User: The target is a putative SAM-dependent methyltransferase from Actinomycetota.

Target sequence: MIDGDAHVRTNRARWNEISDDYQRLNAPQIRRQAFTGDISWGLWAIPESSLGVLGEVAGRDVLEMGCGGGQWSTALVRRGARAVGLDLSERQLLHSRKLAADTGLTFPLVQASAESVPFADESFDIVFADHGAFCFADPLRAMPEAARVLRPGGLLAFSHVSPIYEITVRPGRDTPGTRLTRDYFALRLLPEADGLVSANLPYGAWIRLFRDCGLVIEDLLEPRPPAPAHDDRGGQQVYDVEAAGGSTRERATQPEQPERGDEAWARRWPSECIWRLRKPAR

Starting binder sequence: MSEDDEVTLTITLNDLDGDEWYYDLVFDKSDKKEISEKLEKAFAEIREEIIEKFKDKSKEELKKFLKQLEEFMKFLLRILKSGGFSDFFKK

Here is the predicted structure of the unmutated complex.
């Protein structure tokens, strides 16, 4: 019997298991974003001020799908948004409550699957995820839910690991190489070495899915690592999930360091996507 | 209620002294009447506790906070499609 929810149970259990270590390892980055309100996207921590993905958030109703420890939504509340955080993992939401206590910035937290979102149609001006729910939820179920809860004229924006990165992941290492290692047409729900089930699609399937949900594609951004850092440029904030079973690495703020292989790779091939999608006005 | 239909909503707010309050509400996502009833009950209890704790505060400060609390409840009722709050005020 095929169990259409097995990946949800697997990911919920696994994220609950790794959550404390993930939050401890990434606490400096998470707390900096929450306390300063500085918002950055993806693996290379590219500032929102540089990318303009969300734009103005003040006075907007915003849903974060896969909010984790809550640093994004906390920063958005600091900037005047009315945020709601959704996450599958109870343990991640516990960390979000702790961050809210530390910052004094609160917003509702909902434990639920992004594949069956417990919100009314047309409730939010912005629905977004930064390597959140769309990395782990079945996109064929989660995308219709995101579009449904988005108001007409609303923005849906999300980042995820690129399909190019996904098909070049070296077996057992969760880092990319120069060989094709996966079937490009079979990315939808893949068990990974870290015990999570990842979600992705070919680019064409993503585009068809957006159109089938009535969404207009405004942009696809493919960020690259900034030039190699040295002392006068400061550090780059990147979530490090390797100790917790992920593939993201924290970049040191050292003078004239050798470029790491994953950074060198990402300058030549896209490691992640950021989509900007618009639900048409009525 | 099966685990697949169970939703946990955590409401977190800070009171007039900055102390954190939180409430966990567990409901069946398919039962919109239950959602509305649980939210209305929780907010009524929060309201009563706020009034009692801060009865010695400025009446204006307390009124402003209680209005903010009501607007927060209205928001939650709307996004959960409970129909309770908006229907309630139409009567």
């Amino acid at each position: 019997m095929i169990d259409g929810d097995a990946h949800v149970r697997t990911n919920r259990a696994r994220w609950n298991e790794i959550s404390d270590d993930y939050q401890r390892l990434n606490a400096p980055q998470i707390r900096r974003q929450a306390f300063t309100g500085d918002i950055s996207w993806g693996l290379w921590a590219i500032p929102e001020s540089s990318l303009g993905v969300l734009g103005e958030v003040a006075g907007r109703d915003v849903l974060e799908m896969g909010c984790g420890g809550g640093q994004w939504s906390t920063a958005l509340v600091r900037r005047g948004a009315r945020a709601v955080g959704l996450d599958l993992s109870e343990r991640q939401l516990l960390h979000s409550r702790k961050l809210a206590a530390d910052t004094g910035l609160t917003f509702p937290l909902v434990q639920a699957s992004a594949e069956s979102v417990p919100f009314a149609d047309e409730s939010f001006d912005i629905v977004f995820a930064d390597h959140g729910a769309f990395c782990f939820a079945d996109p064929l179920r989660a995308m219709p839910e995101a579009a449904r809860v988005l108001r007409p004229g609303g923005l849906l924006a999300f980042s995820h690991v690129s399909p190019i990165y996904e098909i070049t992941v070296r077996p057992g290492r969760d880092t990319p190489g120069t060989r094709l290692t996966r079937d490009y047409f079979a990315l939808r729900l893949l068990p990974e070495a870290d015990g999570l089930v990842s979600a992705n699609l070919p680019y064409g399937a993503w585009i068809r899915l957006f159109r089938d949900c009535g969404l207009v594609i405004e942009d696809l951004l493919e960020p690259r690592p900034p030039a190699p850092a040295h002392d006068d440029r400061g550090g780059q904030q990147v979530y490090d999930v390797e100790a917790a079973g992920g593939s993201t690495r924290e970049r040191a703020t050292q003078p004239e360091q050798p470029e790491r292989g994953d950074e060198a790779w990402a300058r030549r091939w896209p490691s992640e996507c950021i989509w900007r999608l618009r639900k048409p006005a009525r | 209620m099966s685990e697949d239909d169970e939703v946990t909503l955590t409401i977190t707010l800070n009171d007039l002294d900055g102390d954190e309050w939180y409430y966990d509400l567990v409901f069946d996502k398919s039962d919109k009447k239950e959602i509305s009833e649980k939210l209305e009950k929780a907010f009524a209890e929060i309201r009563e506790e706020i009034i009692e704790k801060f009865k010695d505060k400025s009446k204006e400060e307390l009124k402003k906070f209680l209005k903010q609390l009501e607007e927060f409840m209205k928001f939650l009722l709307r996004i959960l499609k409970s129909g309770g709050f908006s229907d309630f005020f139409k009567k």

Reply: All structures and binding outcomes discussed here are computed predictions rather than measurements.

User: The first trial is L76→R. Binder L76, in the second helix, rests against P108 in a target loop. What happens?

Reply: Predicted binding is greatly reduced, and the variant has no reliable placement on the target. Proline offers a nonpolar ring, which probably suits leucine much better than a long, charged arginine.

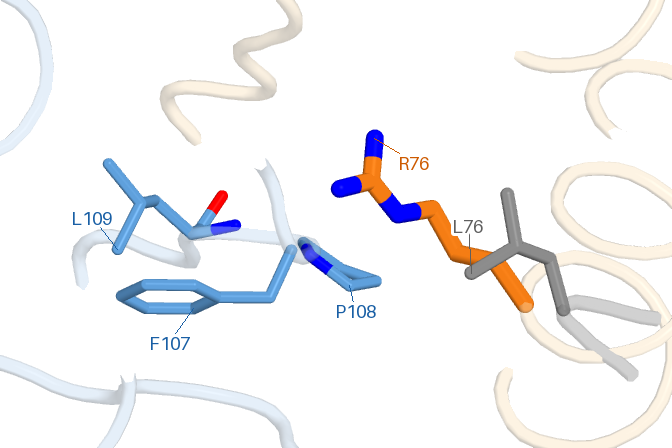
Binder L76→R near target F107, P108 and L109, with the old side chain gray, the new one orange and target residues blue. Here and below, any dashes link polar atoms that lie close in one sampled model; the text follows the consensus of the predictions, so the two can differ.

User: What about L76→F, at the same contact with target P108?

Reply: The modelled interface deteriorates sharply, again leaving the binder's position uncertain. Phenylalanine is hydrophobic too, so size and shape seem to matter: both replacements are larger than leucine and may not fit.

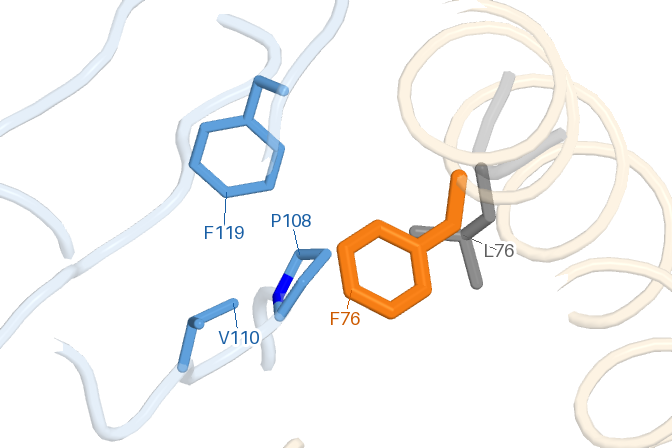
Binder L76→F beside target P108, V110 and F119.

User: Binder V7, in the first strand, touches target P118. How does V7→Q fare?

Reply: Predicted binding is much reduced, and no dependable arrangement emerges. Glutamine is longer and polar, and a site against a proline ring likely offers it little room and few hydrogen-bond partners.

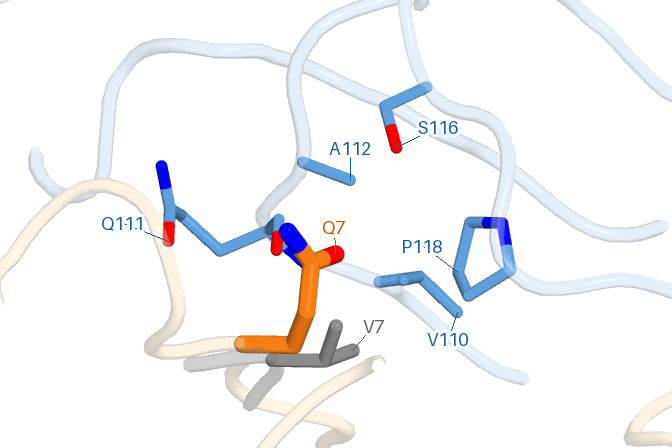
Binder V7→Q with target V110, Q111, A112, S116 and P118.

User: In the second helix, binder I79 nestles against target F119, S123 and F124, and its backbone hydrogen-bonds to that of A120. What does I79→R do?

Reply: The modelled interface deteriorates severely, and the binder finds no settled position. The likely cause is a charge forced into a largely nonpolar site between phenylalanines.

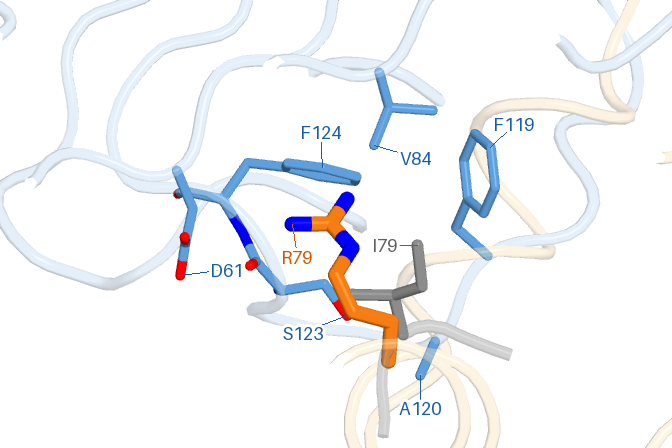
Binder I79→R, laid onto the earlier design's pose, with target D61, V84, F119, A120, S123 and F124.

User: Its neighbour R78 forms a salt bridge with target D61, but also lies near the positively charged R82 and R151. And R78→M?

Reply: Predicted binding is strongly reduced. M78 only grazes target D61, A120, S123 and R151. Any relief from charge repulsion apparently fails to make up for losing arginine's polar contact.

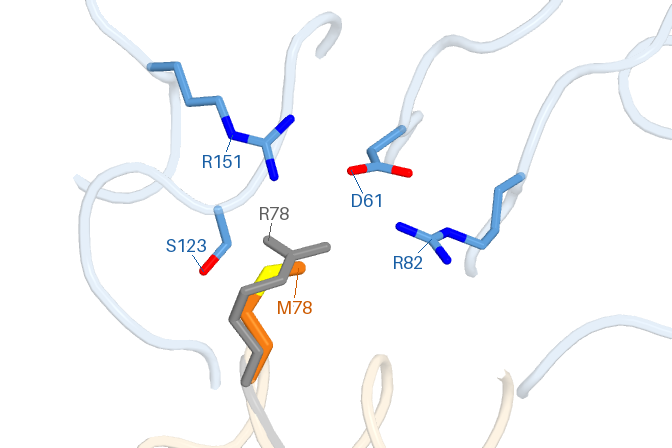
Binder R78→M among target D61, R82, S123 and R151.

User: Binder F75, on the same helix, lies across the target's strand residues D61, R82 and V84. What comes of F75→D?

Reply: Predicted binding is reduced by a wide margin, with no trustworthy model of the complex. Aspartate lacks the ring's broad nonpolar face, and it may also be repelled by target D61, even with R82 nearby.

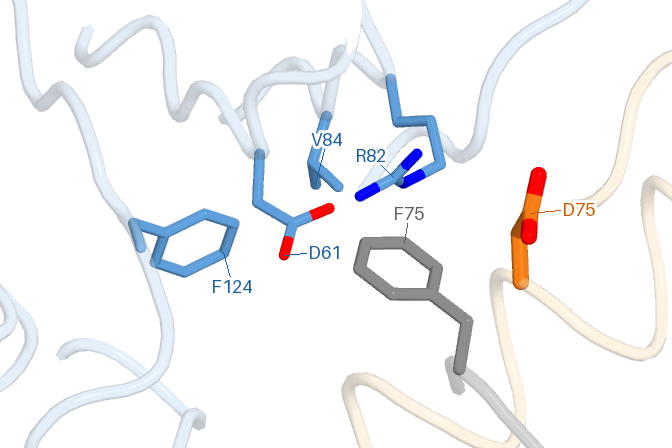
Binder F75→D near target D61, R82, V84 and F124.

User: How does I79→E change things, given isoleucine's contacts with target F119, A120, S123 and F124?

Reply: The modelled interface deteriorates badly, and the binder's location is unresolved. With both charges disfavored, this site probably needs a hydrophobic side chain.

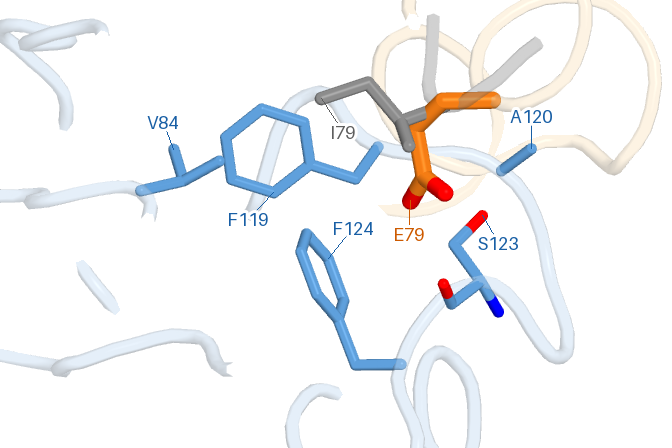
Binder I79→E, laid onto the earlier design's pose, with target V84, F119, A120, S123 and F124.

User: R78→Y replaces the binder arginine that pairs with target D61. What is the result?

Reply: Predicted binding is reduced, though less than with methionine. Y78 leans against target S123, which may partly compensate for the missing salt bridge. The parent sequence is still the starting design.

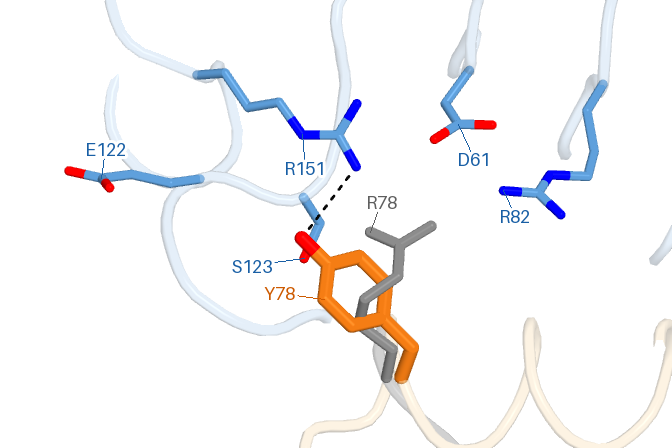
Binder R78→Y with target D61, R82, E122, S123 and R151.

User: Binder E71, also in the second helix, only brushes target R82. What about E71→Y?

Reply: The modelled interface deteriorates greatly, and the variant cannot be placed with confidence. So light a contact does not explain this. Glutamate's attraction to R82 or tyrosine's bulk could be involved.

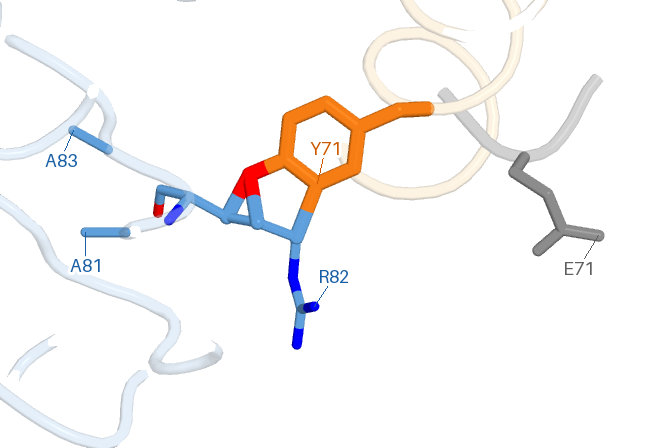
Binder E71→Y beside target A81, R82 and A83.

User: In the second strand, binder E20 sits against A101 in a target helix. How does E20→Q turn out?

Reply: Predicted binding is greatly improved, and this variant becomes the parent sequence. Q20 hydrogen-bonds to the backbone of target A100 and A101, and binder N14 gains a hydrogen bond to the backbone of G104. Glutamine's amide can donate hydrogen bonds to carbonyl oxygens, which charged glutamate cannot, and that probably suits the end of this helix.

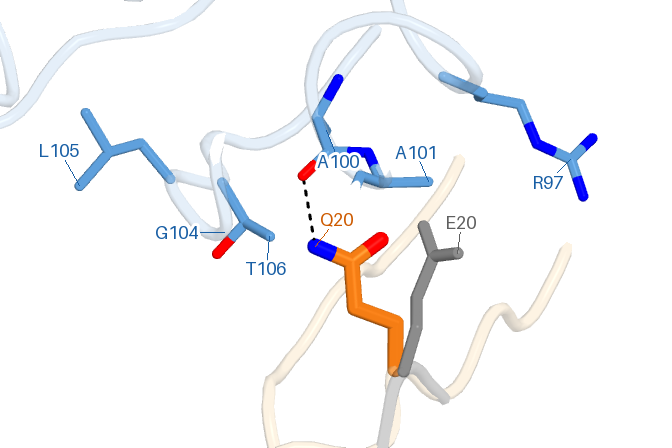
Binder E20→Q with target R97, A100, A101, G104, L105 and T106.

User: On that new parent sequence, what does V7→A do to the valine's contact with target P118?

Reply: Predicted binding is essentially unchanged, so the substitution is not carried forward. A7 still touches P118, and binder F27 now joins it, while binder R78 loses its salt bridge with target D61. Position 7 seems to accept small nonpolar residues. The salt bridge also looks dispensable here, so it may not fully explain the preference for R78.

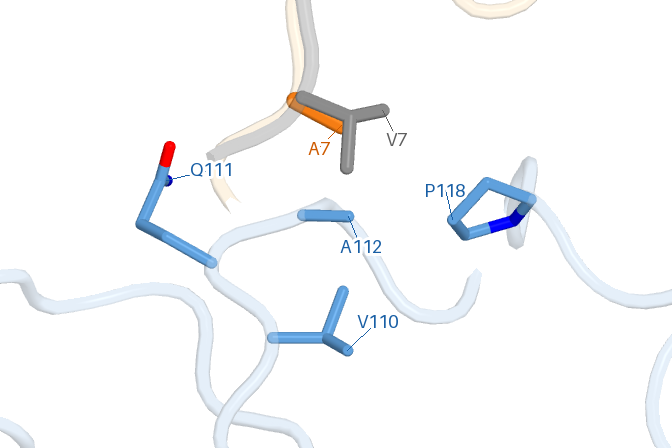
Binder V7→A near target V110, Q111, A112 and P118.

User: And F75→M, where the binder's ring covers target D61, R82 and V84?

Reply: The modelled interface deteriorates markedly. M75 keeps only the V84 contact. Elsewhere, binder D24 loses a salt bridge with target R97, and binder K29 loses a hydrogen bond to the backbone of S116. A slim, flexible chain probably cannot cover the same surface as a flat ring.

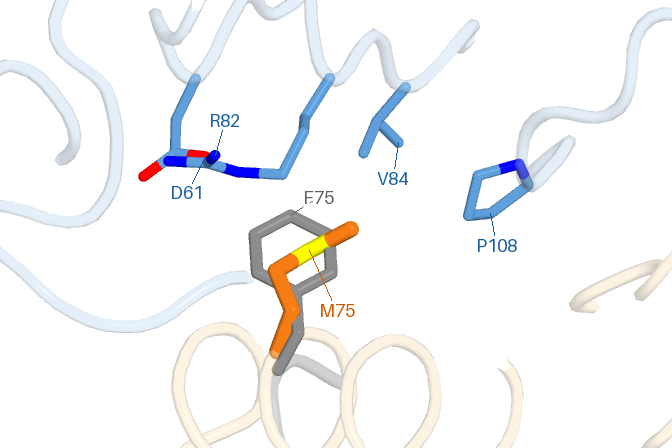
Binder F75→M with target D61, R82, V84 and P108.

User: Binder F85, in the third helix, has no lasting contact with the target. What follows from F85→L?

Reply: Predicted binding is about the same, and the parent sequence stays as it is. L85 makes no stable contact either, consistent with a position outside the interface.

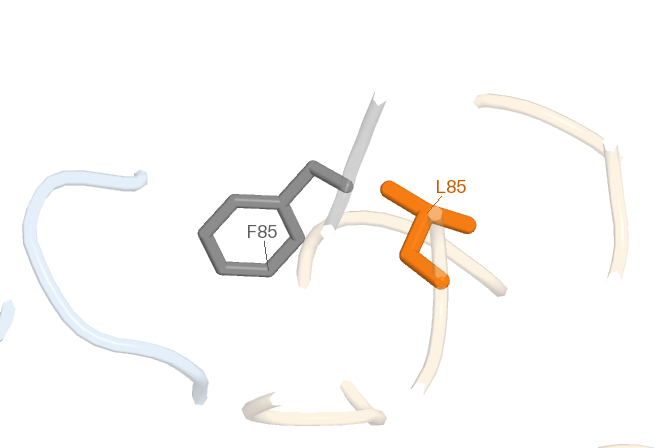
Binder F85→L, with the old binder laid onto the new pose and no target residue close enough to draw.

User: F75→L puts leucine in place of the ring against target D61, R82 and V84. How does it compare?

Reply: There is a large reduction in predicted binding. L75 scarcely reaches D61 and R82, and binder Q20 loses its hydrogen bond to target A100. Taken with aspartate and methionine, this suggests that the site needs phenylalanine's breadth as well as its hydrophobicity.

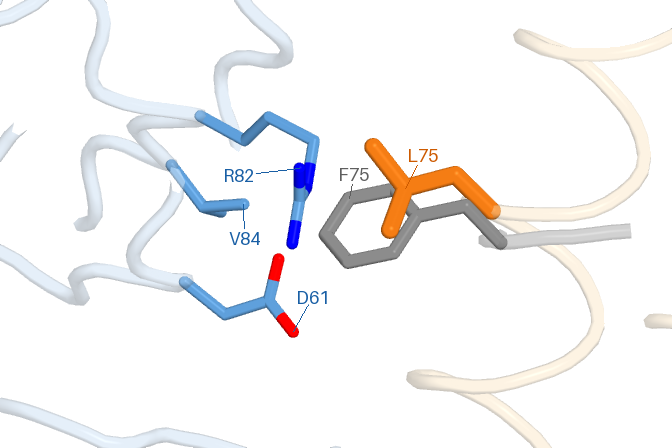
Binder F75→L facing target D61, R82 and V84.

User: Binder L80, in the second helix, contacts target F119. What happens with L80→Y?

Reply: Predicted binding is sharply reduced. Y80 touches both P118 and F119, so the contacts alone do not account for the loss. The larger ring or its hydroxyl may be hard to accommodate against this loop.

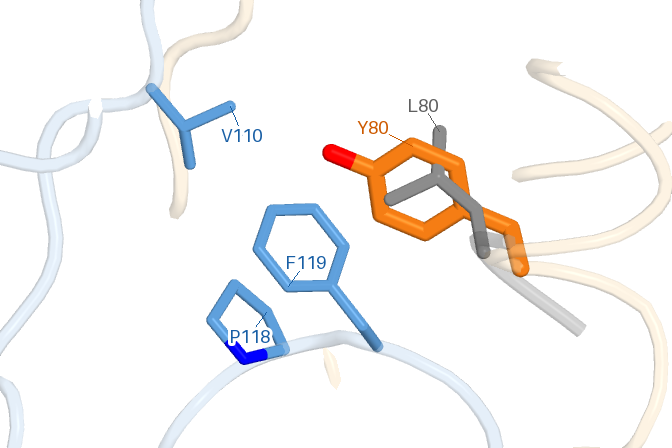
Binder L80→Y beside target V110, P118 and F119.

User: Binder Q20 hydrogen-bonds to the backbone of target A100 and A101. What does Q20→S give?

Reply: The modelled interface deteriorates. S20 touches A101 without those hydrogen bonds. Binder K29 also loses its bond to the backbone of target S116, and binder R78 its salt bridge with D61. Serine can donate a hydrogen bond but is probably too short, so the position seems to need both reach and a donor.

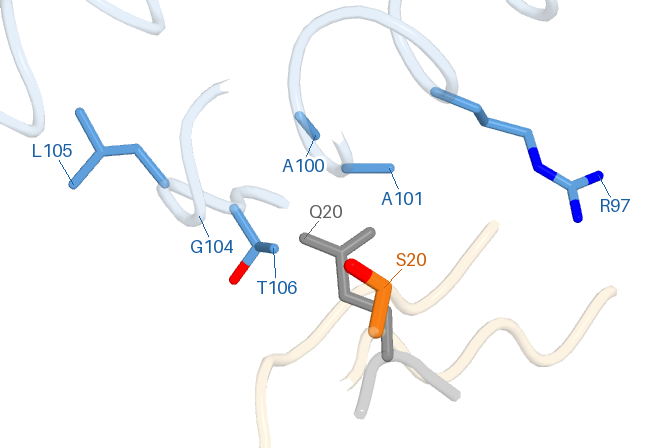
Binder Q20→S with target R97, A100, A101, G104, L105 and T106.

User: In the first strand, binder T12 rests on target T106. What about T12→I?

Reply: The modelled interface improves, and the substitution is carried forward. I12 contacts target R97 and L109 as well as T106, and its backbone hydrogen-bonds to T106. Isoleucine keeps threonine's strand-friendly branching and adds nonpolar surface, which likely suits L109 and the hydrocarbon stem of R97.

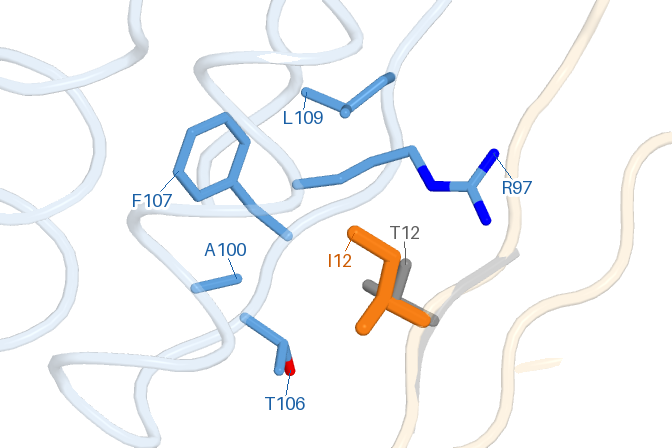
Binder T12→I among target R97, A100, T106, F107 and L109.

User: Which design comes out best overall?

Reply: It is the starting design with T12→I/E20→Q. Its predicted binding is greatly improved over the start, and its interface is modelled with confidence.

Final binder sequence: MSEDDEVTLTIILNDLDGDQWYYDLVFDKSDKKEISEKLEKAFAEIREEIIEKFKDKSKEELKKFLKQLEEFMKFLLRILKSGGFSDFFKK

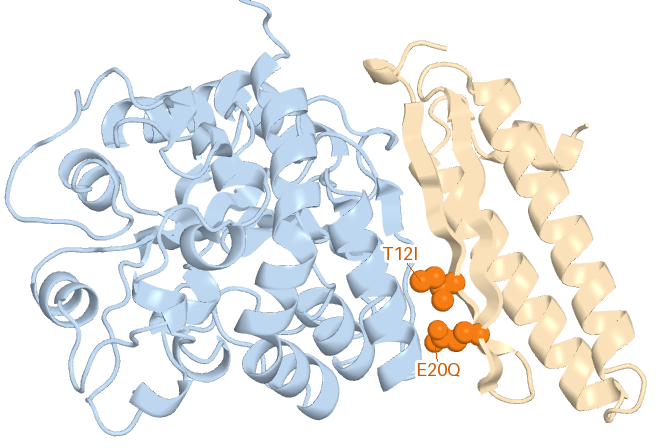
The whole final complex, with the target pale blue, the binder pale orange and the side chains that differ from the start as orange spheres.

User: What does this target want from a binder?

Reply: The predictions favor a strand laid along the target's own strand, with a helix covering the neighbouring nonpolar surface. Binder T8 and T10 make backbone hydrogen bonds with target Q111 and L109. Beside them, the predictions prefer a small nonpolar residue at position 7 against target P118, isoleucine at 12 against R97, T106 and L109, and glutamine at 20, long enough to hydrogen-bond to the backbone of A100 and A101. Binder N14, Y22, D24 and K29 add contacts but were not varied.

On the helix, the predictions favor phenylalanine's broad ring at 75 over target D61, R82 and V84, leucine at 76 against P108, isoleucine at 79 against F119 and F124, and leucine at 80 against P118 and F119. Arginine at 78 and glutamate at 71 are also preferred to the replacements tried, for less certain reasons.

The changes to avoid, by these predictions, are charges at 75, 76 or 79, smaller side chains at 75, aromatic rings at 71, 76 or 80, a long polar residue at 7, and an acidic or short one at 20.